# Designing a nanobody against RsfS

The target is ribosomal silencing factor RsfS from Atribacterota: MNPKEKCLIVLEVADEKKMQDVVVLDLRNVFPVADYWIIGSAATFIQTKAIAEEIKKTLDSYSVQPFHIEGFDAGEWILMDYGDVIVHIFREEERQYYQLEKLWRNALLVYSKELQVNKFNEID

The starting nanobody, numbered sequentially along its chain like the target: QLQLVESGGGLVQAGGSMRLSCAASRNIDAYVVGWHRQAPGKQRELVAKIYEDYTYYADSVKGRFTISRDNTKNTVYLQMNSLKVEDTAVYYCAAHNRRRWEFYWGQGTQVTVSS

Computed backbone of the complex, before any changes:
Amino acid sequence: MNPKEKCLIVLEVADEKKMQDVVVLDLRNVFPVADYWIIGSAATFIQTKAIAEEIKKTLDSYSVQPFHIEGFDAGEWILMDYGDVIVHIFREEERQYYQLEKLWRNALLVYSKELQVNKFNEID
Amino acid sequence: QLQLVESGGGLVQAGGSMRLSCAASRNIDAYVVGWHRQAPGKQRELVAKIYEDYTYYADSVKGRFTISRDNTKNTVYLQMNSLKVEDTAVYYCAAHNRRRWEFYWGQGTQVTVSS
């Protein structure tokens, strides 16, 4: 499964689970060891865990296994590494504190539900 | 802080093998270490990465490439078998420490596969 397909599956789950402020960043040539980040948030750590579980369940049904999952137990910042795609699920307070997308100002914004951006047809 | 030096690149015939090395200036146990490549006119792409016992390979190299690490030498290797002309690229070593939001790139090593 290519990284674009992984992103689209995760975005569909994120929408179904009401994940908030979802963006996708293209990090090729900027950040090592991944091609895309998907970043979103939820109000509670219970909701962040539920989103992570549904993403994992759905990708498992396509035989797509994570490389590594981190931060699930606390649920404040869950990192799901699928190799070329990394999913970041924040409790909302932690997202405001870290502001990860500002650290990657050179990254290309490929998707934002809030800003109505979808550039997946324009990427290789 | 962390320096990465690639070696082992060069010219190789299609169907041949080559091993790349990435030597780190200090301990890399806590890092995700990966190999990327950039072919002429293309974007840099992830080829393989390793963290602890976990490995990942891009579909284009699965079954042909093997990533491994020797933490006693602070070195990560990429064994490349059954090389194809389309594997021609500059190969970059990269490292990322997730807990510290640090990342580092090597300078790259050229791999040229001739038919």
């Amino acid at each position: 499964m290519n990284p674009k397909e992984k992103c689209l599956i995760v975005l569909e789950v994120a929408d179904e689970k009401k994940m908030q402020d979802v963006v996708v960043l293209d990090l090729r040539n900027v950040f090592p060891v991944a091609d895309y980040w998907i970043i979103g948030s939820a109000a509670t750590f219970i909701q962040t865990k539920a989103i992570a579980e549904e993403i994992k369940k759905t990708l498992d049904s396509y035989s797509v296994q994570p490389f590594h999952i981190e931060g699930f137990d606390a649920g404040e910042w869950i990192l799901m590494d699928y190799g070329d795609v990394i999913v970041h699920i924040f409790r909302e307070e932690e997202r405001q504190y870290y502001q990860l997308e500002k650290l990657w100002r050179n990254a290309l914004l490929v998707y934002s539900k809030e800003l109505q951006v979808n550039k997946f047809n324009e990427i290789d | 802080q962390l320096q990465l030096v690639e070696s082992g690149g060069g010219l190789v015939q299609a169907g041949g093998s080559m091993r790349l090395s990435c030597a780190a200036s200090r301990n890399i146990d806590a890092y995700v270490v990966g190999w990327h490549r950039q072919a002429p006119g293309k974007q840099r792409e992830l080829v393989a990465k390793i963290y602890e016992d976990y490995t990942y390979y891009a579909d284009s190299v699965k079954g042909r490439f093997t990533i491994s690490r020797d933490n006693t030498k602070n070195t990560v290797y990429l064994q490349m078998n059954s090389l194809k002309v389309e594997d021609t690229a500059v190969y970059y070593c990269a490292a990322h420490n997730r807990r510290r939001w640090e990342f580092y790139w090597g300078q790259g090593t050229q791999v040229t596969v001739s038919s």

All structures here are modeled, and every verdict on binding is a prediction computed from the interface, not a measurement.

## CDR3 and the neighboring loops

Step 1. What happens when the binder's CDR3 receives H96M and R98Y?

Result: Predicted affinity rises, and both mutations are kept. Binder Arg98 touched target Leu79 and formed a salt bridge with Asp81. Tyrosine keeps Leu79, hydrogen-bonds to Asp81 and also reaches target His68 and Glu70. Binder Met96 retains the histidine's contact with target Val33 but loses Phe31. A broad ring with a polar tip may suit this mixed surface, though neither mutation is tested alone.

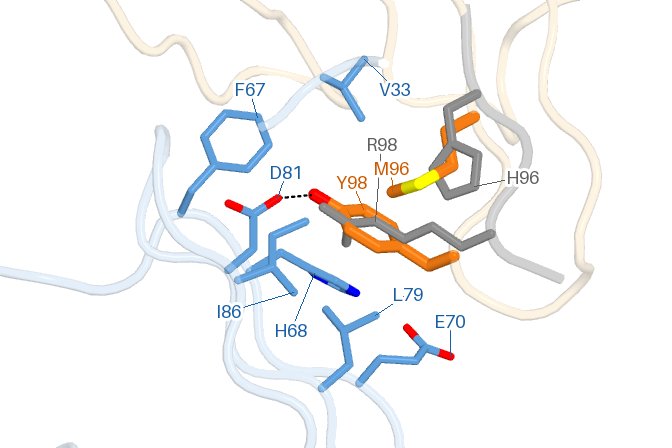
R98Y and H96M near target Val33, His68, Glu70, Leu79 and Asp81, with old side chains gray, new ones orange and target residues blue. Here and below, any dashes link polar atoms that lie close in one sampled model; only those that persist from model to model count as bonds in the text.

Step 2. How does the new design respond to I50V in CDR2 and M96D in CDR3?

Result: Predicted binding is about the same, so neither is adopted. Binder position 50 only grazes target Phe67 either way, and aspartate at 96 meets target Val33 as methionine did. Position 96 apparently need not be hydrophobic.

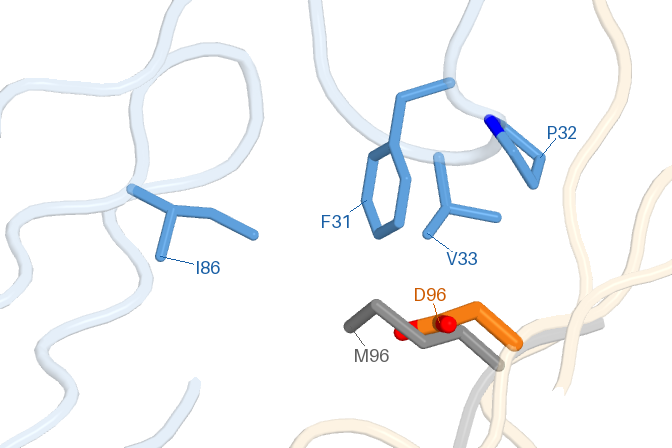
M96D beside target Phe31, Pro32 and Val33.

Step 3. What follows from V32W in CDR1 with Y56D in CDR2?

Result: The variant is predicted to bind far worse and is dropped. Binder Val32 touched target Val33 and Phe67, while binder Tyr56 lay against target Phe67, Gly83 and Asp84, hydrogen-bonding to the last. The variant cannot be placed reliably, so crowding by tryptophan and charge repulsion from Asp84 are only possibilities.

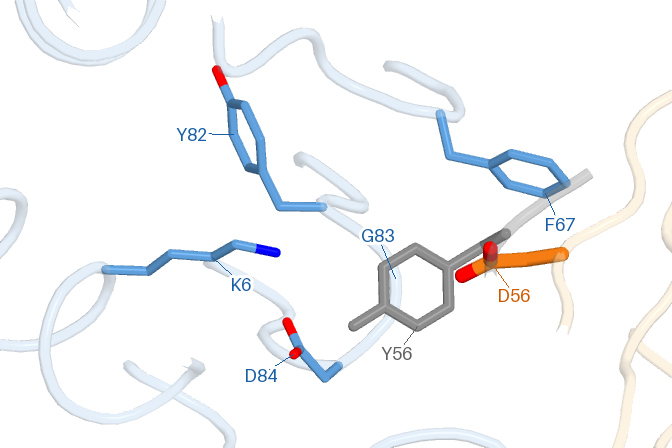
Y56D with target Phe67, Gly83 and Asp84.

Step 4. What does W101L do in CDR3?

Result: It is predicted to strengthen binding and joins the best design so far. The tryptophan contacted target Trp37, Trp77 and Leu100, whereas leucine settles among target Phe31, Trp37 and Trp104. Binder Met96 also gains target Pro32 and Trp37. The smaller hydrophobic side chain probably fits this aromatic patch more comfortably.

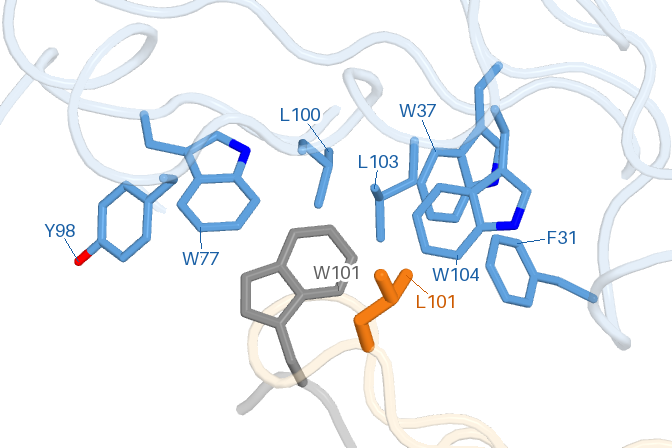
W101L among target Phe31, Trp37, Trp77, Leu100 and Trp104.

Step 5. How does R99S, in the same loop, fare?

Result: Predicted affinity falls, so binder Arg99 stays. It forms a salt bridge with target Glu70, leans on Trp77 and hydrogen-bonds to that residue's backbone. Serine makes no lasting contact, presumably because it lacks both the reach and the charge.

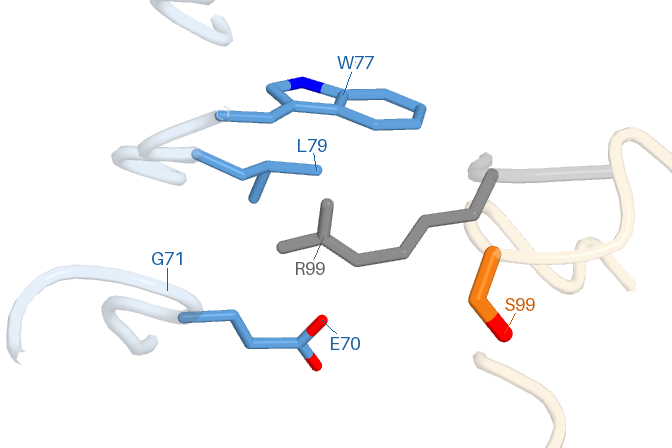
R99S near target Glu70 and Trp77.

## The tyrosines of CDR1 and CDR2

Step 6. What is the effect of Y31L in CDR1 and Y54R in CDR2?

Result: The calculation shows no real preference, and the pair is left out. Binder position 31 has no consistent partner as either residue. At 54, arginine keeps the tyrosine's contact with target Phe67 but loses His68, which binder Tyr98 picks up. These and other shifts may cancel.

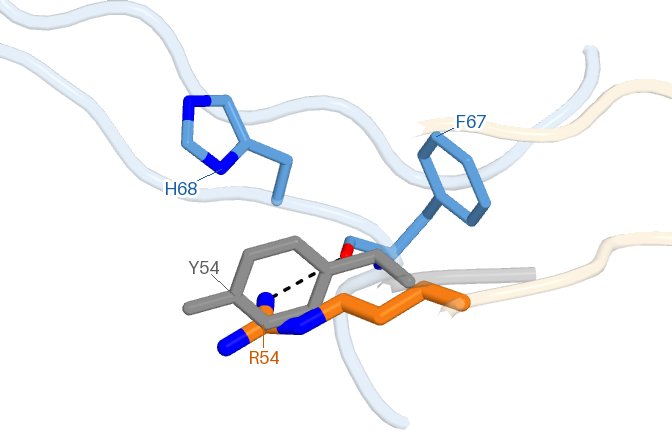
Y54R beside target Phe67 and His68.

Step 7. What if CDR2 takes Y51I and Y54W?

Result: This design is expected to be a weaker binder and is set aside. Binder Ile51 touches target Phe67 and His68, as tyrosine did, while binder Trp54 keeps Phe67 and loses His68. Losing that contact carried no net cost in step 6, so the missing ring at 51 may matter, but the two mutations cannot be separated.

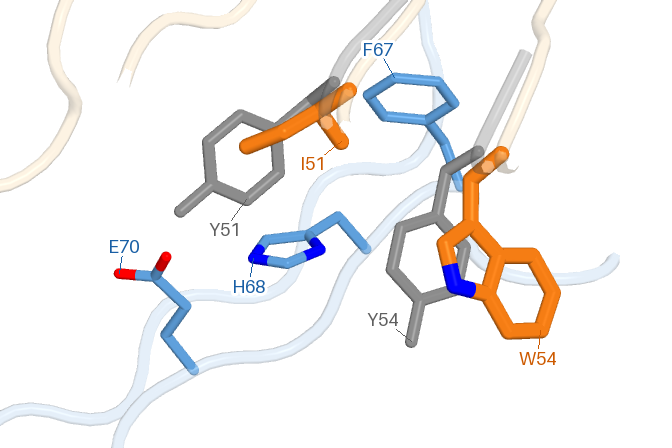
Y51I and Y54W with target Phe67, His68 and Glu70.

## Side chains along CDR3

Step 8. Does the isomer swap L101I matter?

Result: It is disfavored by the calculation, and leucine remains. Isoleucine keeps target Phe31 but trades Trp37 and Trp104 for Leu100. The two side chains have the same size, so shape is the likely cause: branching nearer the backbone may hinder the approach to the target's tryptophans.

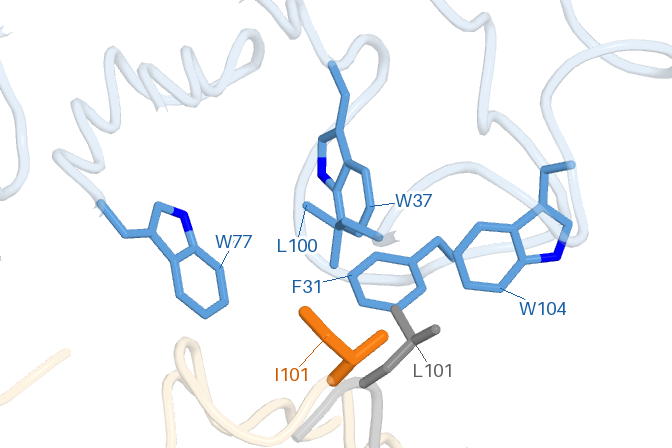
L101I among target Phe31, Trp37, Leu100 and Trp104.

Step 9. What comes of pairing Y98N with L101K?

Result: Predicted affinity falls sharply, and both are discarded. In the best design so far, binder Tyr98 touches target Val33, Trp37, Leu79 and Ile86 and hydrogen-bonds to the Val33 backbone. Asparagine retains only Leu79. Binder Lys101 leaves leucine's aromatic partners for target Leu103 and a hydrogen bond to the backbone of the target's own Tyr98. Lost hydrophobic packing at either position could be responsible.

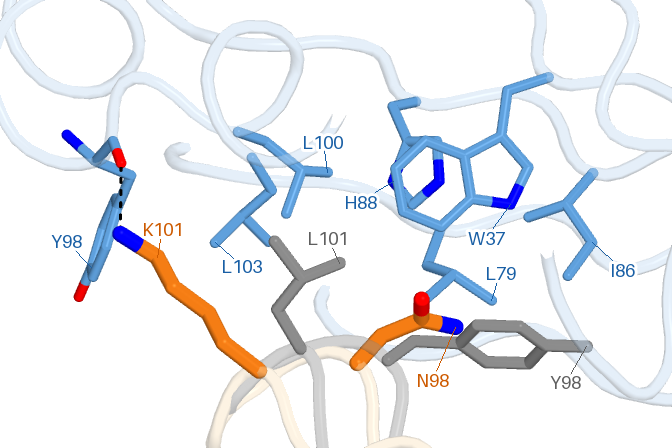
Y98N and L101K near target Trp37, Leu79, Tyr98 and Leu103.

Step 10. How do A94V and the reversion Y98R affect the design?

Result: Together they are predicted to weaken binding greatly and are not kept. Binder position 94 touches target Pro32 either way. Binder Arg98 keeps target Leu79 and forms salt bridges with Glu70 and Asp81, but gives up Val33, Trp37 and Ile86. Charge pairing seems not to replace the ring's packing, although added bulk at 94 may contribute.

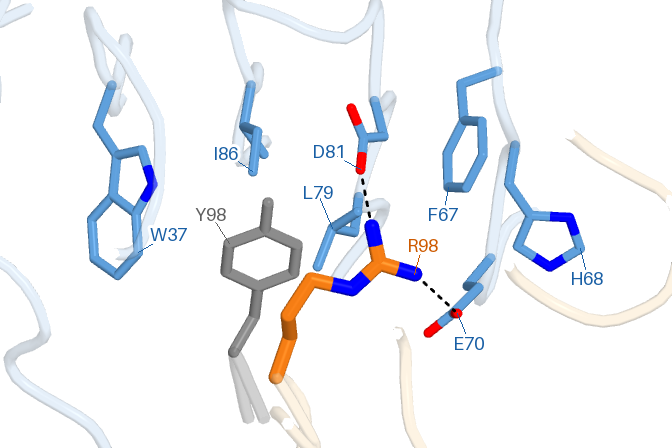
Y98R with target Trp37, Glu70, Leu79, Asp81 and Ile86.

Step 11. What about M96Y, together with T55M in CDR2?

Result: The variant is predicted to bind worse and is dropped. Binder position 55 skims target Phe67 before and after. Binder Met96 touched target Phe31, Pro32, Val33 and Trp37, while tyrosine meets only Val33. A rigid ring may be harder to accommodate here than a flexible chain.

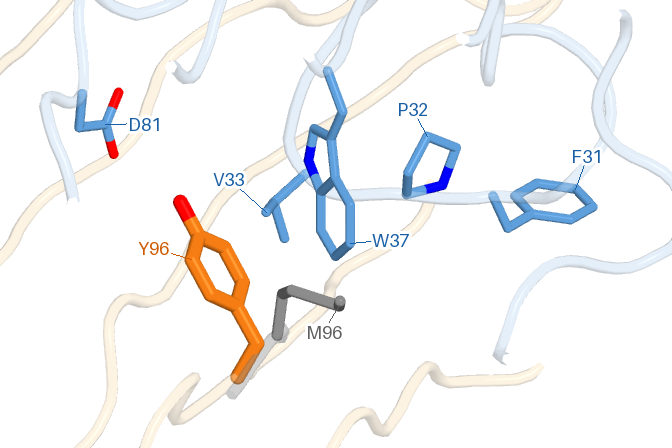
M96Y beside target Phe31, Pro32, Val33 and Trp37.

## CDR2 and its surroundings

Step 12. What happens when Y54R returns, now with R100T in CDR3?

Result: The pair is favored by the calculation and enters the best design so far. Binder Tyr54 simply rested against target Phe67 and His68. Arginine still touches Phe67 and adds hydrogen bonds to its backbone and to His68. The backbones of binder framework residues Arg44 and Leu46 also bond to target Asn29 and Asp35, respectively. Binder position 100 has no stable contact before or after, yet Y54R brought no gain in step 6, so R100T may help indirectly.

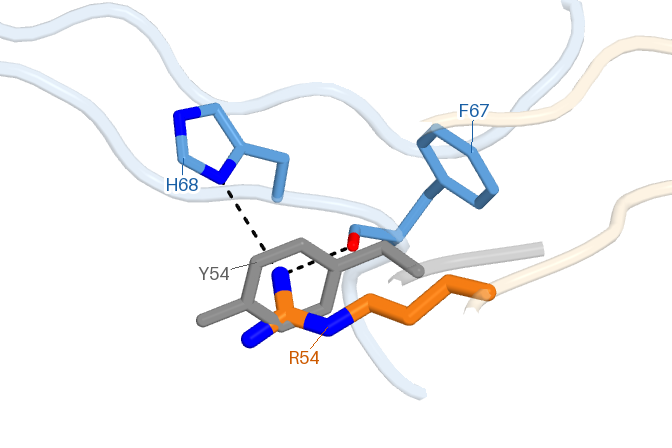
Y54R next to target Phe67 and His68.

Step 13. How does the design respond to K49T and Y56I in CDR2?

Result: It is expected to be a much weaker binder, and neither mutation is retained. Binder Lys49 formed a salt bridge with target Asp81, hydrogen-bonded to the backbones of Val33 and Gly83, and touched Phe67. Binder Tyr56 bonded to target Asp84. The shorter replacements probably cannot supply these interactions, but the modeled placement is too uncertain to show their contacts.

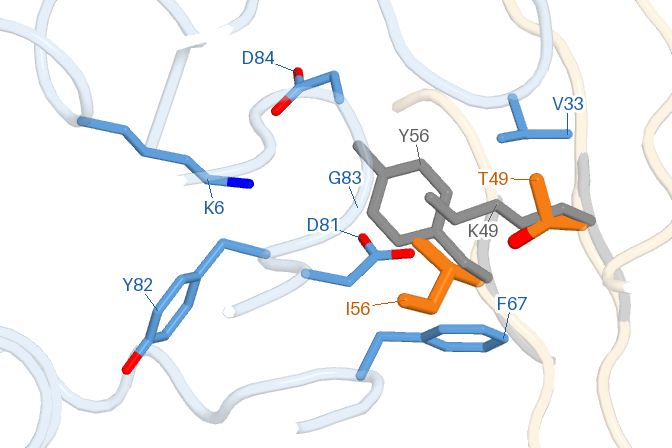
K49T and Y56I, laid onto the earlier design's pose, near target Val33, Phe67, Asp81, Gly83 and Asp84.

Step 14. What do K49H and the CDR1 mutation V32I do together?

Result: Predicted affinity falls steeply, so both are rejected. Binder Ile32 keeps target Val33 and adds Phe67. Binder His49 touches only Phe67, losing lysine's salt bridge and hydrogen bonds, and binder Tyr56 lets go of target Asp84. Histidine, shorter and mostly uncharged, seems unable to sustain this polar network.

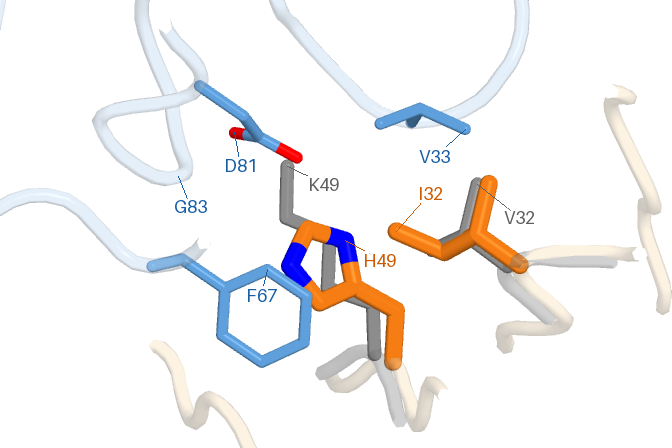
K49H and V32I with target Val33, Phe67, Asp81 and Gly83.

Step 15. How does Y56K fare alongside V32W?

Result: The calculation strongly disfavors the pair, which is discarded. Lysine might be expected to pair with target Asp84, but it merely brushes Phe67 and loses the tyrosine's other contacts. Binder Trp32 adds target Phe67, while binder framework residue His36 loses its hydrogen bond to the backbone of target Val33. Both the missing ring and the new bulk may be at fault.

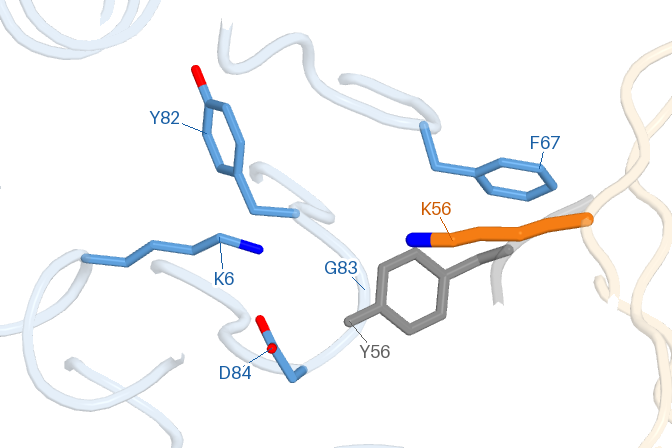
Y56K near target Phe67, Gly83 and Asp84.

## The flanks of CDR3 and CDR2

Step 16. What is the effect of M96Y with F103Y in CDR3?

Result: They are predicted to weaken binding and are left out. Binder Tyr103 touches target Phe31 and Pro32 just as phenylalanine did, and binder Tyr96 adds target Trp37 to Phe31 and Val33. Elsewhere, binder Leu46 loses its bond to target Asp35, and binder Tyr98 parts from target Glu70. As in step 11, a large ring at 96 may fit awkwardly.

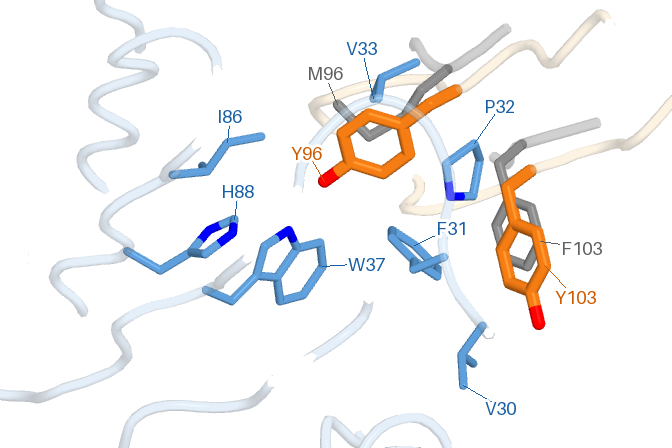
M96Y and F103Y beside target Phe31, Pro32, Val33 and Trp37.

Step 17. What does R54N change in CDR2?

Result: Predicted affinity holds about level, and arginine stays. Asparagine preserves the contact with target Phe67 and the hydrogen bond to its backbone, losing only the bond to His68. Neither that bond nor the positive charge appears necessary.

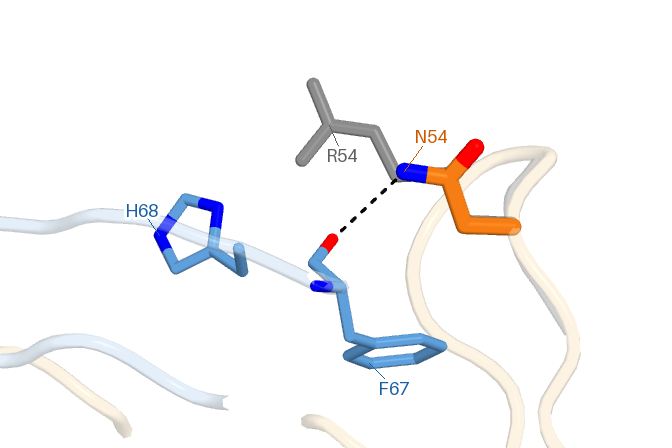
R54N with target Phe67 and His68.

Step 18. What follows from T55V in CDR2 and A94F in CDR3?

Result: This variant is predicted to bind worse and is not adopted. Binder position 55 remains at the fringe of target Phe67. Binder Phe94 adds target Val33 to alanine's contact with Pro32, but binder Val32 loses its contact with Val33, and binder His36 its hydrogen bond there. The ring may be displacing its neighbors.

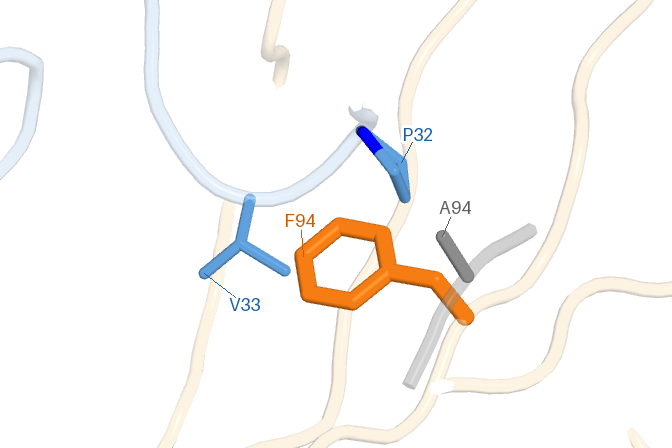
A94F beside target Pro32 and Val33.

Step 19. How do V32Y in CDR1 and Y56F in CDR2 fare?

Result: A far weaker binder is expected, and both are dropped. Binder Phe56 keeps the ring contacts but lacks the hydroxyl that bonded to target Asp84. Binder Tyr32 adds target Phe67, while binder Tyr51 and Tyr98 lose target His68 and Asp81, respectively. The missing hydrogen bond, crowding at 32, or both could explain the outcome.

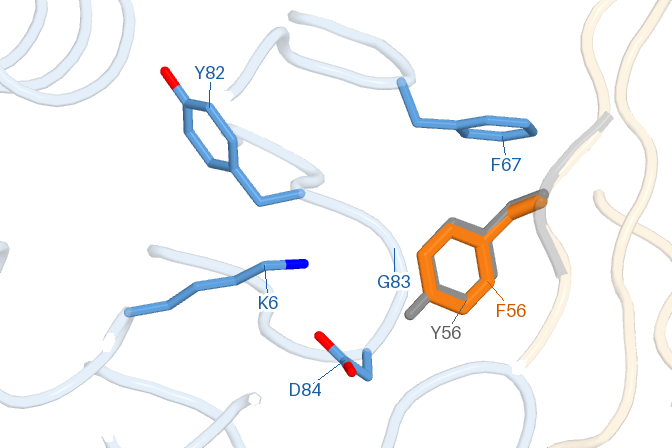
Y56F near target Phe67, Gly83 and Asp84.

## The whole interface

The best design overall carries Y54R, H96M, R98Y, R100T and W101L, and is predicted to bind far better than the start, with a confidently modeled interface.

Its sequence: QLQLVESGGGLVQAGGSMRLSCAASRNIDAYVVGWHRQAPGKQRELVAKIYEDRTYYADSVKGRFTISRDNTKNTVYLQMNSLKVEDTAVYYCAAMNYRTLEFYWGQGTQVTVSS

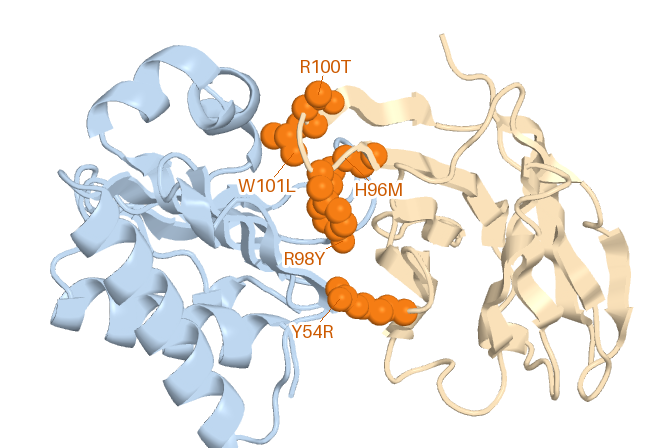
The final complex, with the target pale blue, the binder pale orange and side chains that differ from the start as orange spheres.

In CDR2, the predictions favor binder Lys49 for target Asp81 and the nearby backbone, Tyr56 for target Phe67 and Asp84, and Tyr51 for target Phe67 and His68. Each was changed only alongside another residue, so their individual roles are inferred. Binder position 54 accepts arginine or asparagine, both able to bond to the target backbone.

In CDR3, they favor tyrosine at 98 against target Leu79 and its neighbors, a long positive side chain at 99 for target Glu70, and leucine over tryptophan or isoleucine at 101. That leucine's modeled partners vary, ending as target Trp77, His88 and Leu100.

Around target Phe31, Pro32 and Val33, where the binder's His36, Leu46, Phe103 and Trp105 also gather, the predictions favor modest side chains: binder Val32, Ala94 and Met96. They argue against large aromatic rings at those three positions, even when these add contacts, and against trading binder Tyr56 or Tyr98 for a positive residue merely because acidic target residues lie nearby.